# Edits to an antibody Fv against an Escherichia prophage protein

Target, a prophage protein from Escherichia: MTELTKEQLIEEAKLKIAIAKCHPNSEMARVEGELFKIALASLVAEPAGKLHEYKPVGYQRLVDELTMLVKQLAWQLRKAKPGCKLPDKAMDYLERNGLISVEDVLR

Starting antibody, heavy and light variable chains, each numbered sequentially: VH: EVQLQQSGAELVRPGALVKLSCKASGFTITDSSIHWVKQRPEQGLEWIGWINPKVGRVIYDPRFRGKASITADTSSNTAYLQLSSLTSEDAAVYYCATFFRRGDELYDYWGQGTTLTVSA VL: DIQMTQSPSSLFASLGGKVTITCKASQDIPNFLAWFQHKPGKGPRLLIHYATNLAPGIPSRFSGSGSGRDYSFSISNLEPEDIATYYCLQSLHGRTFGGGTKLEIK

A model of the two together, with the target as the first chain:
């Protein structure tokens, strides 16, 4: 498994939120900030444990729901700022980790 | 040339277990994902799930959790679909598939299908 | 989970004509939608992905449109090889096929 740990995901989300705050007049930065606030809230609300360690059906459902939310936010950001690379990075992360297949990738 | 060769037709009894195979040629399965689809004549198509053999992740449709088990054997370049506790609802044609992106183009490749019959 | 309601369940059309098939999702699926063709004895074939994008080798007489929850698929200048069953597939959360549309041409 080449998955990031929960702690690594939390740290990355905090960094992205901080970066978004540095650009308060940017719609792209606002959208990105909201995306990572949602991801952070989901990560910190979970019981302690590793993300790569599978739990019973409920934990797998949470991962599927987070994947869906990332897809939705990536799509919104692509529409708001077509030149932004963050949607591509998000979708690539999902694909590298086997959370989506290639046909899910945004255009 | 990318091809997916599926195992032959199966006739099984209710309550039994079956393991269907999907052998890949023309690519290495660790470079892609292998998907499984169920086709019943009156109920259409259902996506069962897929495996990413490189990272070992399997994604299942909730309706197939506990029914289906998807695995891969990288040494034989083969993916498998195991179905347990078979009932008449499992009688169907099962397809495997893989997908490749080349630039903006998305290519799909499908096996020929495996017919599963469940009878007493 | 996301349900897909596909209409109609079957169609009769004339060679050279045009048909339109619709799919409605139970929630917004922002273009995470594909269309497949399925003929007896063969595996499905991808026609359109991301709601509007033709797969390689698919004639331009096939088209897709729509957004949000409502999607349409059309075939113009119908040919005999278009006799098949057609399915939409959402891929936002899991993968769910529509119920299918059997196309017959006379």
């Amino acid at each position: 498994m080449t998955e990031l740990t929960k702690e690594q995901l939390i740290e990355e989300a905090k960094l992205k939120i901080a970066i978004a705050k540095c650009h308060p007049n940017s719609e792209m930065a606002r959208v990105e900030g909201e995306l990572f606030k949602i991801a952070l809230a989901s990560l910190v609300a979970e019981p302690a444990g590793k993300l790569h360690e599978y739990k019973p059906v409920g934990y797998q459902r949470l991962v599927d729901e987070l994947t869906m939310l990332v897809k939705q936010l990536a799509w919104q950001l692509r529409k708001a700022k077509p030149g932004c690379k963050l949607p591509d990075k998000a979708m690539d992360y999902l694909e590298r980790n086997g959370l989506i297949s290639v046909e899910d990738v945004l255009r | 040339e990318v091809q997916l060769q599926q195992s032959g037709a199966e006739l099984v009894r209710p309550g039994a277990l079956v393991k269907l195979s999907c052998k890949a040629s023309g690519f290495t399965i660790t470079d892609s994902s292998i998907h499984w689809v169920k086709q019943r004549p009156e109920q259409g198509l259902e996506w069962i799930g897929w495996i990413n053999p490189k990272v070992g992740r399997v994604i299942y449709d909730p309706r197939f959790r506990g029914k289906a088990s998807i695995t891969a054997d990288t040494s034989s370049n083969t993916a498998y679909l195991q179905l347990s506790s078979l009932t008449s609802e499992d009688a169907a044609v099962y397809y495997c598939a893989t997908f490749f992106r080349r630039g903006d183009e998305l290519y799909d490749y499908w096996g020929q299908g495996t017919t599963l019959t469940v009878s007493a | 989970d996301i349900q897909m309601t596909q209409s109609p369940s079957s169609l009769f059309a004339s060679l050279g004509g045009k048909v339109t098939i619709t799919c409605k999702a139970s929630q917004d699926i922002p273009n995470f939608l594909a269309w497949f063709q399925h003929k007896p004895g063969k595996g499905p074939r991808l026609l359109i992905h991301y709601a509007t994008n033709l797969a390689p080798g698919i004639p331009s007489r096939f088209s897709g449109s729509g957004s949000g929850r409502d999607y349409s698929f059309s075939i113009s200048n119908l040919e005999p090889e278009d006799i098949a069953t057609y399915y939409c597939l959402q891929s936002l959360h899991g993968r769910t096929f529509g119920g299918g549309t059997k196309l017959e041409i006379k």

Every structure and every effect described here was computed by a structure prediction model; nobody measured binding.

1. The variant with heavy p.Val58Asn (CDR-H2) and light p.Arg95Leu (CDR-L3) was predicted to bind the target far less well than the reference, the starting antibody. Light Arg95 had packed against the target's Glu103 and formed salt bridges with its Glu103 and Asp104. Leu95 could not be placed with confidence, and an uncharged side chain cannot replace those salt bridges, which probably contributed to the loss. Heavy Val58 had no steady target contact, and Asn58 was not placed reliably either. Because the edits came together, their effects cannot be separated. The reference stayed as it was.

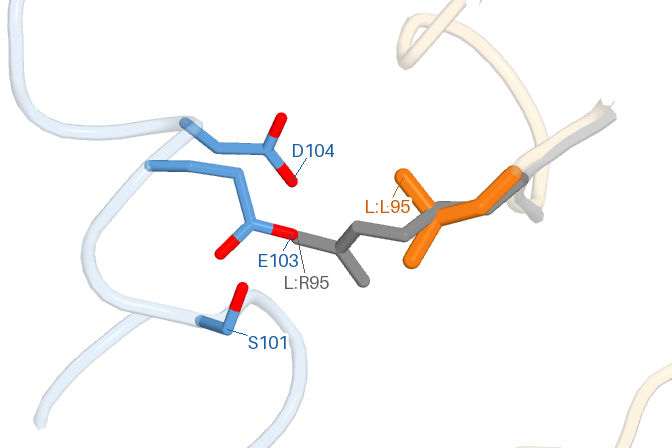
Close-up of light p.Arg95Leu, with the old side chain in gray, the new one in orange and the target's Ser101, Glu103 and Asp104 in blue. Dashes in these pictures mark polar contacts in a single prediction; the text counts only contacts that most of the models share.

2. With heavy p.Phe99Gly, in CDR-H3, the association of the antibody with the target was predicted to deteriorate severely. Phe99 had only grazed the target's Val102 and Glu103, and Gly99 kept just a marginal contact with Val102. The larger modelled changes lay elsewhere: heavy Arg65 lost its packing on the target's Gln60 and its salt bridge with Asp64, while heavy His35 gained a hydrogen bond to Glu103. Glycine removes the aromatic side chain and adds flexibility, which may have unsettled the loop, but the direct contacts at position 99 do not account for so large an effect. The edit was not kept.

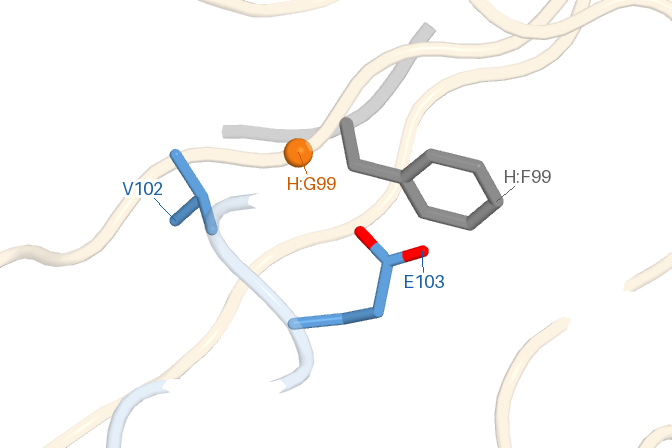
Close-up of heavy p.Phe99Gly with the target's Val102 and Glu103.

3. Scored next was light p.Gly94Leu, in CDR-L3. Predicted verdict: a plain gain. Gly94 had no steady contact with the target, whereas Leu94 packed against its Asp64. The likeliest reason is simply size, since leucine offers a side chain where glycine has none. Other contacts shifted too. Heavy Trp50 gained a hydrogen bond to the backbone of the target's Gly98 and heavy Arg65 one to Gln60, while light Arg95 lost its packing on Glu103. Leu94 was carried forward into the new reference.

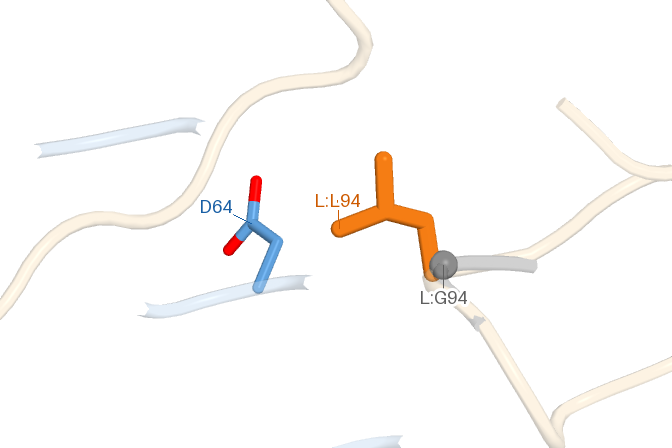
Close-up of light p.Gly94Leu with the target's Asp64.

4. The model suggested that heavy p.Ser33Asn (CDR-H1) with light p.Asn31Ile (CDR-L1) left affinity for the target higher than before, by a plain margin. Heavy Ser33 had made only slight contact with the target's Ser101; Asn33 packed against Ser101, hydrogen-bonded to it and also hydrogen-bonded to the backbone of Ile100. Light Asn31 had no steady contact, while Ile31 packed against the target's Trp75. A polar amide beside a serine and an apolar side chain beside a tryptophan are both sensible matches, though the gain cannot be divided between them. Both edits joined the reference.

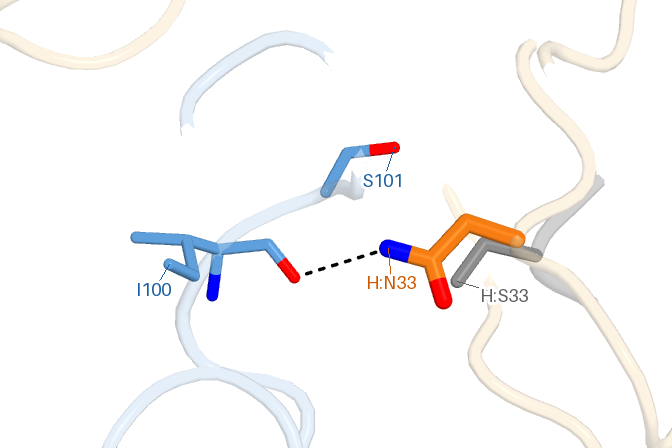
Close-up of heavy p.Ser33Asn with the target's Ile100 and Ser101.

5. If the antibody were given heavy p.His35Gln (CDR-H1), heavy p.Arg57Leu (CDR-H2), light p.Ile31Val (CDR-L1) and light p.Arg95Tyr (CDR-L3), it would likely bind the target much worse. Gln35 kept the hydrogen bond to the target's Ser101 but lost the one to Glu103. Leu57 still packed against Gly98 and Leu99 but lost arginine's hydrogen bond to the backbone of Asn97. Val31 stayed against Trp75. Tyr95 packed against Ser101 and Glu103 and hydrogen-bonded to Glu103, but gave up the salt bridges with Glu103 and Asp104. Losing positive charge beside those acids is a plausible cause, not an isolated one. The reference was unchanged.

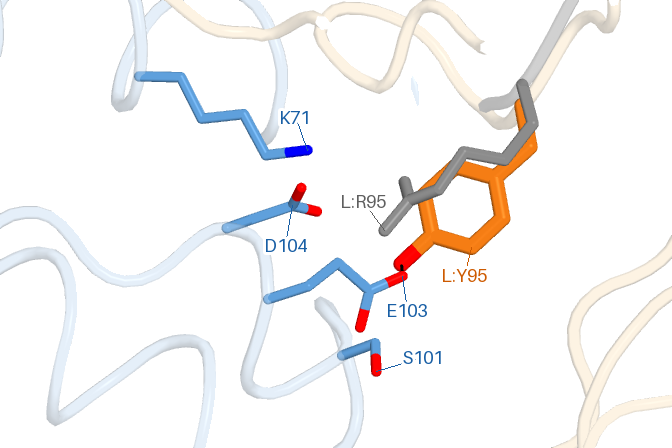
Close-up of light p.Arg95Tyr with the target's Lys71, Ser101, Glu103 and Asp104.

6. The light p.Pro30Ala variant, edited in CDR-L1, was predicted to parallel the reference in binding. Both proline and alanine packed against the target's Trp75, and light Tyr50 picked up a hydrogen bond to the backbone of Leu106. Since both residues are small and apolar, it is reasonable that the exchange cost little. Pro30 was retained.

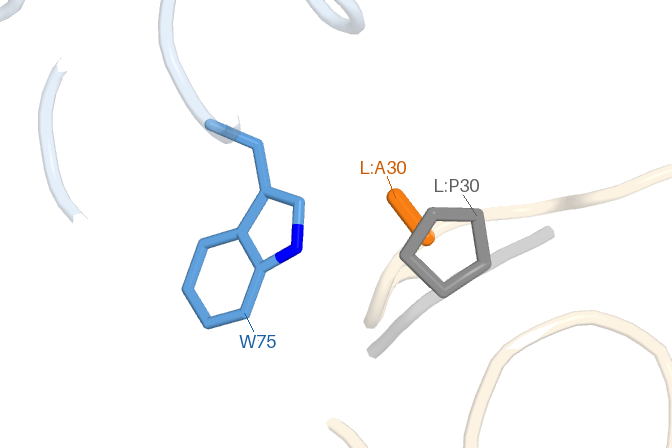
Close-up of light p.Pro30Ala with the target's Trp75.

7. With light p.Phe32Tyr, also in CDR-L1, the association with the target was predicted to hold at about the same level. Phe32 had packed against the target's Lys71 and Leu106. Tyr32 kept Lys71, exchanged Leu106 for Asp104 and hydrogen-bonded to the backbone of Asp104. The added polar contact may have been offset by the lost apolar one, with the aromatic ring preserved. The reference kept Phe32.

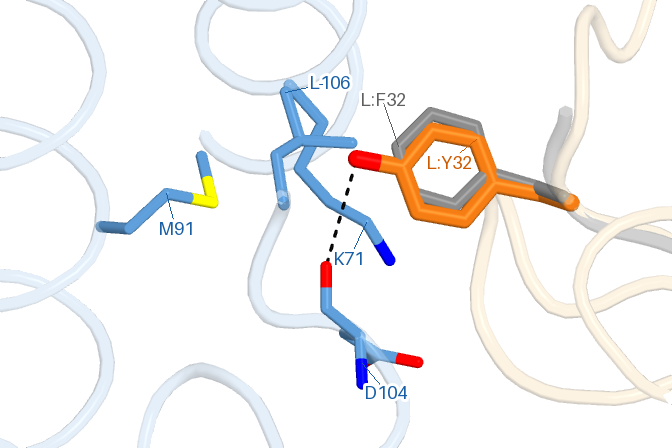
Close-up of light p.Phe32Tyr with the target's Lys71, Met91, Asp104 and Leu106.

8. Scored together were heavy p.Arg57Tyr (CDR-H2) and light p.Leu92Thr (CDR-L3). Predicted verdict: a large loss. Tyr57 packed only against the target's Leu99, without arginine's packing on Gly98 or its hydrogen bond to the backbone of Asn97. Thr92 still packed against Met68 and Gln72, but its backbone no longer hydrogen-bonded to Lys71. Threonine is also smaller and less apolar than leucine, a poorer match for Met68. Either edit, or both, could lie behind the result, and neither was adopted.

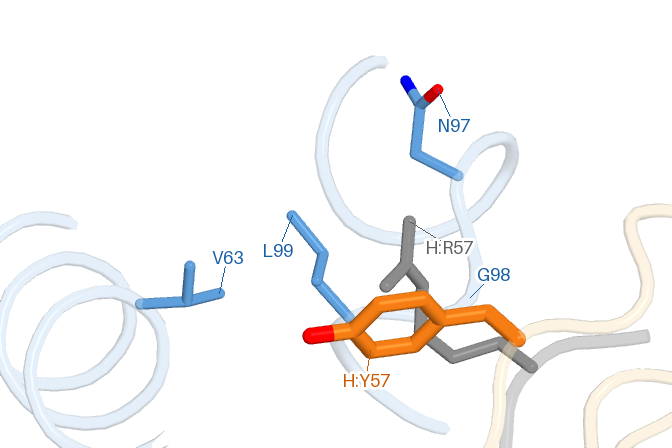
Close-up of heavy p.Arg57Tyr with the target's Val63, Asn97, Gly98 and Leu99.

9. The model suggested that heavy p.Asp31Glu and p.Asn33Ser (both CDR-H1), with light p.His93Arg and p.Leu94Gly (both CDR-L3), left affinity for the target plainly lower than before. Two of these edits restored starting residues. Ser33 lost the hydrogen bonds to Ser101 and to the backbone of Ile100, and Gly94 lost the packing on Asp64. Arg93 gained a salt bridge with the target's Glu65 but no longer packed against Asp64. Heavy position 31 had no steady contact either way. The new salt bridge apparently did not make up for what was lost elsewhere, though four edits at once leave the cause open. The reference stood.

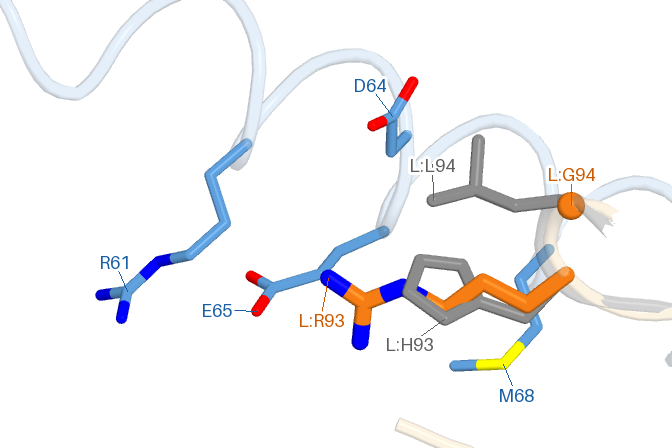
Close-up of light p.His93Arg and p.Leu94Gly with the target's Arg61, Asp64, Glu65 and Met68.

10. If the antibody were given heavy p.Asn33Tyr (CDR-H1) and light p.Ser91Ala (CDR-L3), it would likely bind the target worse, by a plain margin. Tyr33 made broad contact, packing against the target's Gly98, Ile100 and Ser101 and hydrogen-bonding to the backbones of Glu95 and Ile100, but it lost the hydrogen bond to Ser101. Ala91 kept its backbone hydrogen bond to Lys71 and lost the one to Asp104. Alanine has no polar side chain to offer Asp104, which may have mattered, but the two edits were not separated. Asn33 and Ser91 remained.

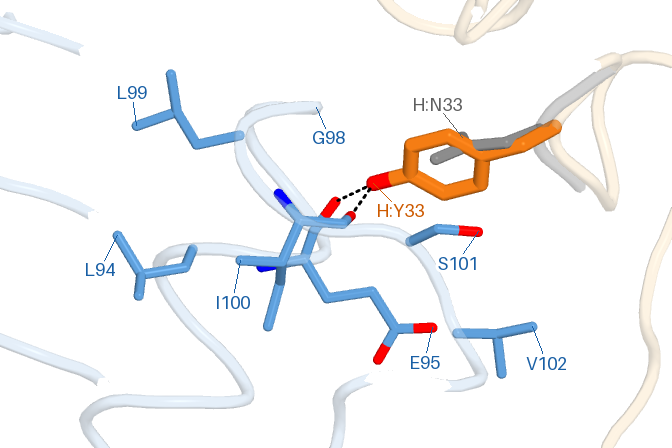
Close-up of heavy p.Asn33Tyr with target residues including Glu95, Gly98, Ile100 and Ser101.

11. The variant with heavy p.Leu106His (CDR-H3) and light p.Tyr50Glu (CDR-L2) was predicted to match the reference in binding. His106 packed against the target's Glu103, as leucine had. Tyr50 had hydrogen-bonded to the backbone of Val105; Glu50 instead formed a salt bridge with Arg107, a natural pairing of opposite charges. Hydrogen bonds from heavy Asn33 to Ser101 and from heavy His35 to Glu103 disappeared, which may have cancelled that benefit. Neither edit was carried forward.

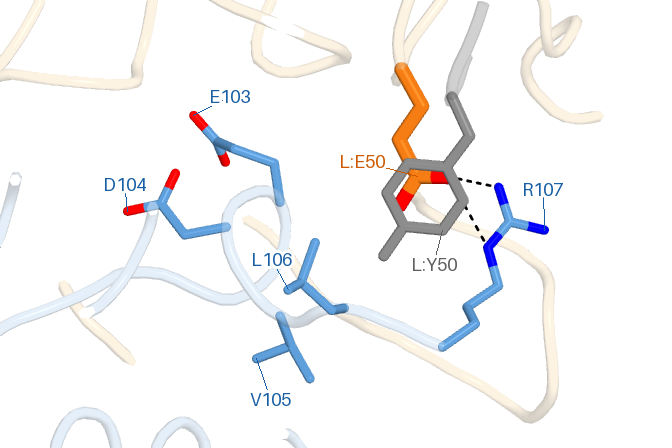
Close-up of light p.Tyr50Glu with the target's Glu103, Asp104, Val105, Leu106 and Arg107.

12. With heavy p.Arg101Leu (CDR-H3) and light p.Tyr50Leu (CDR-L2), the association with the target was again predicted to hold. Arg101 had hydrogen-bonded to the backbones of the target's Val102 and Val105; Leu101 packed against Val102 and Arg107 instead. Leu50 lost tyrosine's hydrogen bond to the backbone of Val105 and packed against Arg107, to which light His49 now hydrogen-bonded. Apolar packing seems to have compensated for the lost polar contacts. The reference did not change.

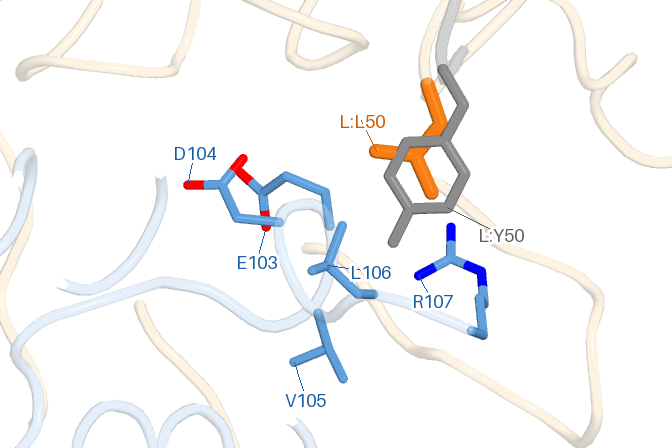
Close-up of light p.Tyr50Leu with the target's Glu103, Asp104, Val105, Leu106 and Arg107.

13. Scored alone was light p.His93Tyr, in CDR-L3. Predicted verdict: neutral. Histidine and tyrosine both packed against the target's Asp64, Glu65 and Met68, and the shared aromatic character probably explains the easy exchange. Heavy Arg101 moved against the target's Arg107, a contact between like charges. His93 stayed in the reference.

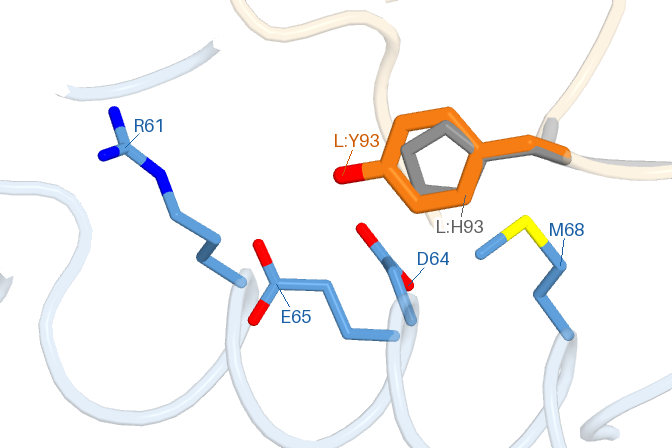
Close-up of light p.His93Tyr, the old antibody laid onto the new pose, with the target's Arg61, Asp64, Glu65 and Met68.

14. The model suggested that heavy p.Phe99Tyr, in CDR-H3, left affinity for the target about where it was. In the current reference Phe99 packed against the target's Glu103, and Tyr99 did the same. An aromatic ring was present in both cases, which fits the small effect. Phe99 was kept.

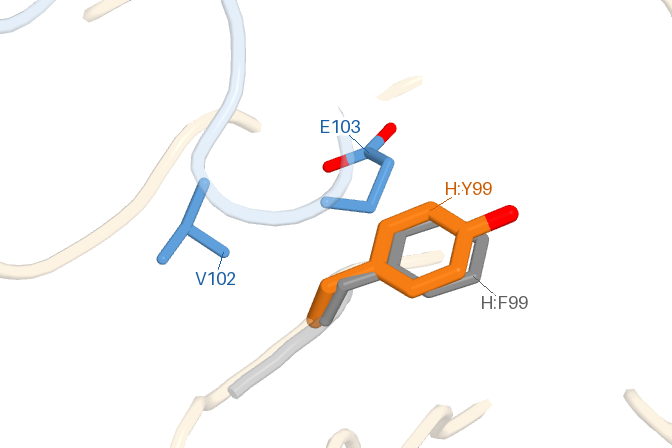
Close-up of heavy p.Phe99Tyr with the target's Val102 and Glu103.

15. If the antibody were given light p.Pro30Leu (CDR-L1) with light p.Ser91Asp, p.Leu94Gly and p.Arg95Lys (all CDR-L3), it would likely bind the target much worse. Leu30 packed against the target's Gln72 as well as Trp75, and Lys95 kept the salt bridges with Glu103 and Asp104. Gly94, however, lost the contact with Asp64, and Asp91 replaced a hydrogen bond to Asp104 with a neighboring like charge. That repulsion is a reasonable suspect among four simultaneous edits. None was retained.

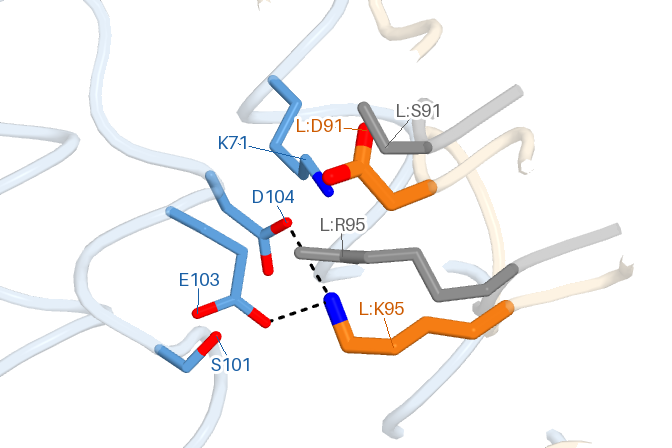
Close-up of light p.Arg95Lys and p.Ser91Asp with the target's Lys71, Ser101, Glu103 and Asp104.

16. The variant combining heavy p.Phe99Tyr (CDR-H3) with light p.Pro30Ala (CDR-L1), p.Tyr50Phe (CDR-L2) and p.His93Tyr (CDR-L3) was predicted to outperform the reference plainly. Tyr99, Ala30 and Tyr93 kept the packing of their predecessors on the target's Glu103, on Trp75, and on Asp64, Glu65 and Met68, respectively. Phe50 gave up tyrosine's hydrogen bond to the backbone of Val105 and packed against Asp104 and Leu106. An apolar ring suits Leu106, but p.Tyr50Phe was never tried alone; the other three had each been neutral singly, so the gain may belong to the combination. All four edits entered the reference.

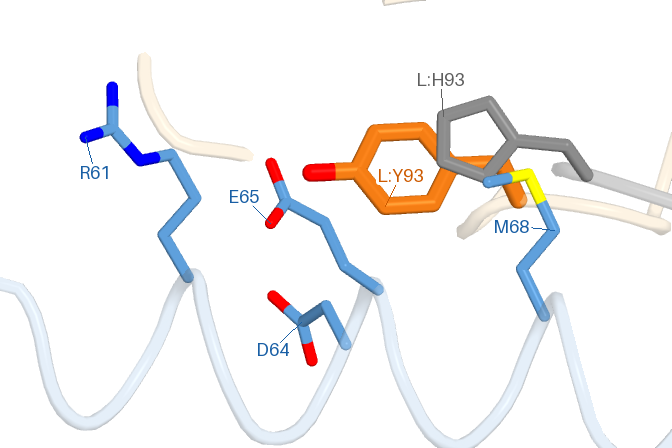
Close-up of light p.His93Tyr in the combined variant, with the target's Arg61, Asp64, Glu65 and Met68.

17. With heavy p.Phe100Met (CDR-H3) and light p.Leu94Pro (CDR-L3), the association with the target was predicted to deteriorate plainly. Heavy position 100 touched the target's Val102 only lightly before and after. Pro94 lost leucine's packing on Asp64, and neighboring light Tyr93 lost its contact with Glu65. Proline's smaller, more rigid side chain may reach the target less well, although the paired edit prevents a firm assignment. The reference was left intact.

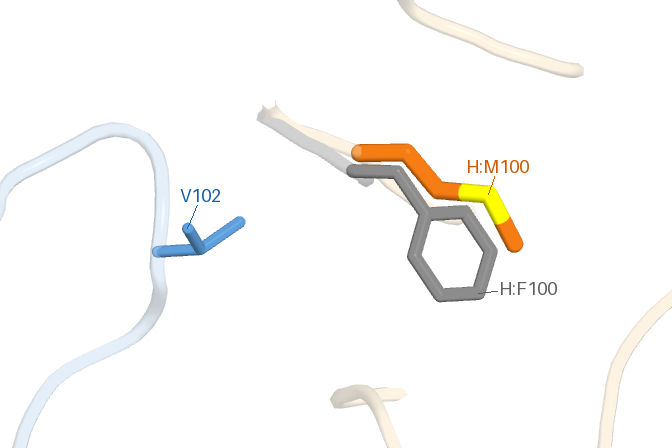
Close-up of heavy p.Phe100Met with the target's Val102.

The best design overall was therefore the four-edit combination of variant 16, built on light Leu94, heavy Asn33 and light Ile31. It was predicted to bind far better than the starting antibody.

Final antibody, heavy and light variable chains: VH: EVQLQQSGAELVRPGALVKLSCKASGFTITDSNIHWVKQRPEQGLEWIGWINPKVGRVIYDPRFRGKASITADTSSNTAYLQLSSLTSEDAAVYYCATYFRRGDELYDYWGQGTTLTVSA VL: DIQMTQSPSSLFASLGGKVTITCKASQDIAIFLAWFQHKPGKGPRLLIHFATNLAPGIPSRFSGSGSGRDYSFSISNLEPEDIATYYCLQSLYLRTFGGGTKLEIK

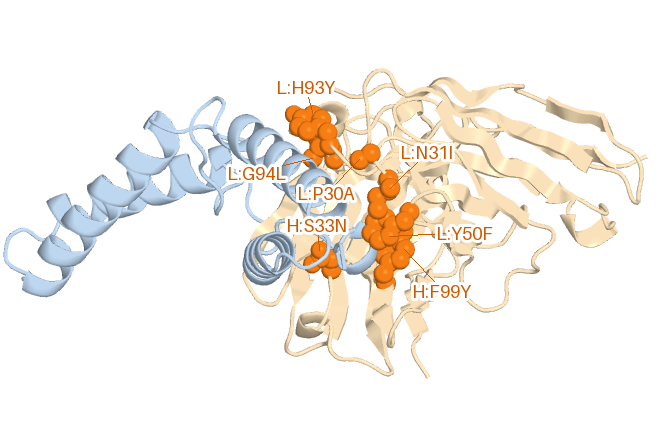
The whole final complex, with the target in pale blue, the antibody in pale orange and the side chains that differ from the start as orange spheres.

What this target wants, as far as the predictions go, is a light chain that pairs apolar and aromatic contacts with well-placed positive charge. They favor arginine at light 95, facing the target's Glu103 and Asp104. Leucine, tyrosine and even lysine there appeared only in much weaker variants, always alongside other edits. At light 94 they favor leucine against Asp64: its gain over glycine was isolated, while returns to glycine and a change to proline occurred only in losing combinations.

Around the target's Trp75, a small apolar residue at light 30 and isoleucine at light 31 look suitable. Light 32 and 93 accept aromatic residues, with phenylalanine and tyrosine equivalent at 32, and histidine and tyrosine at 93. Light 50 is tolerant, and phenylalanine there belongs to the best combination. Serine at light 91 and leucine at light 92 are worth keeping, since their replacements appeared only in losing variants.

On the heavy chain, the predictions favor asparagine at 33, near the target's Ile100 and Ser101, and arginine at 57, near Asn97 to Leu99, though neither preference was isolated. Position 99 should stay aromatic: glycine alone was strongly unfavorable, while phenylalanine and tyrosine were equivalent. Heavy 101 and 106 each tolerated one change in a paired variant.

The things to avoid are glycine at heavy 99, loss of side-chain contact at light 94 and, more tentatively, loss of arginine at light 95 or heavy 57 and negative charge at light 91 beside the target's Asp104.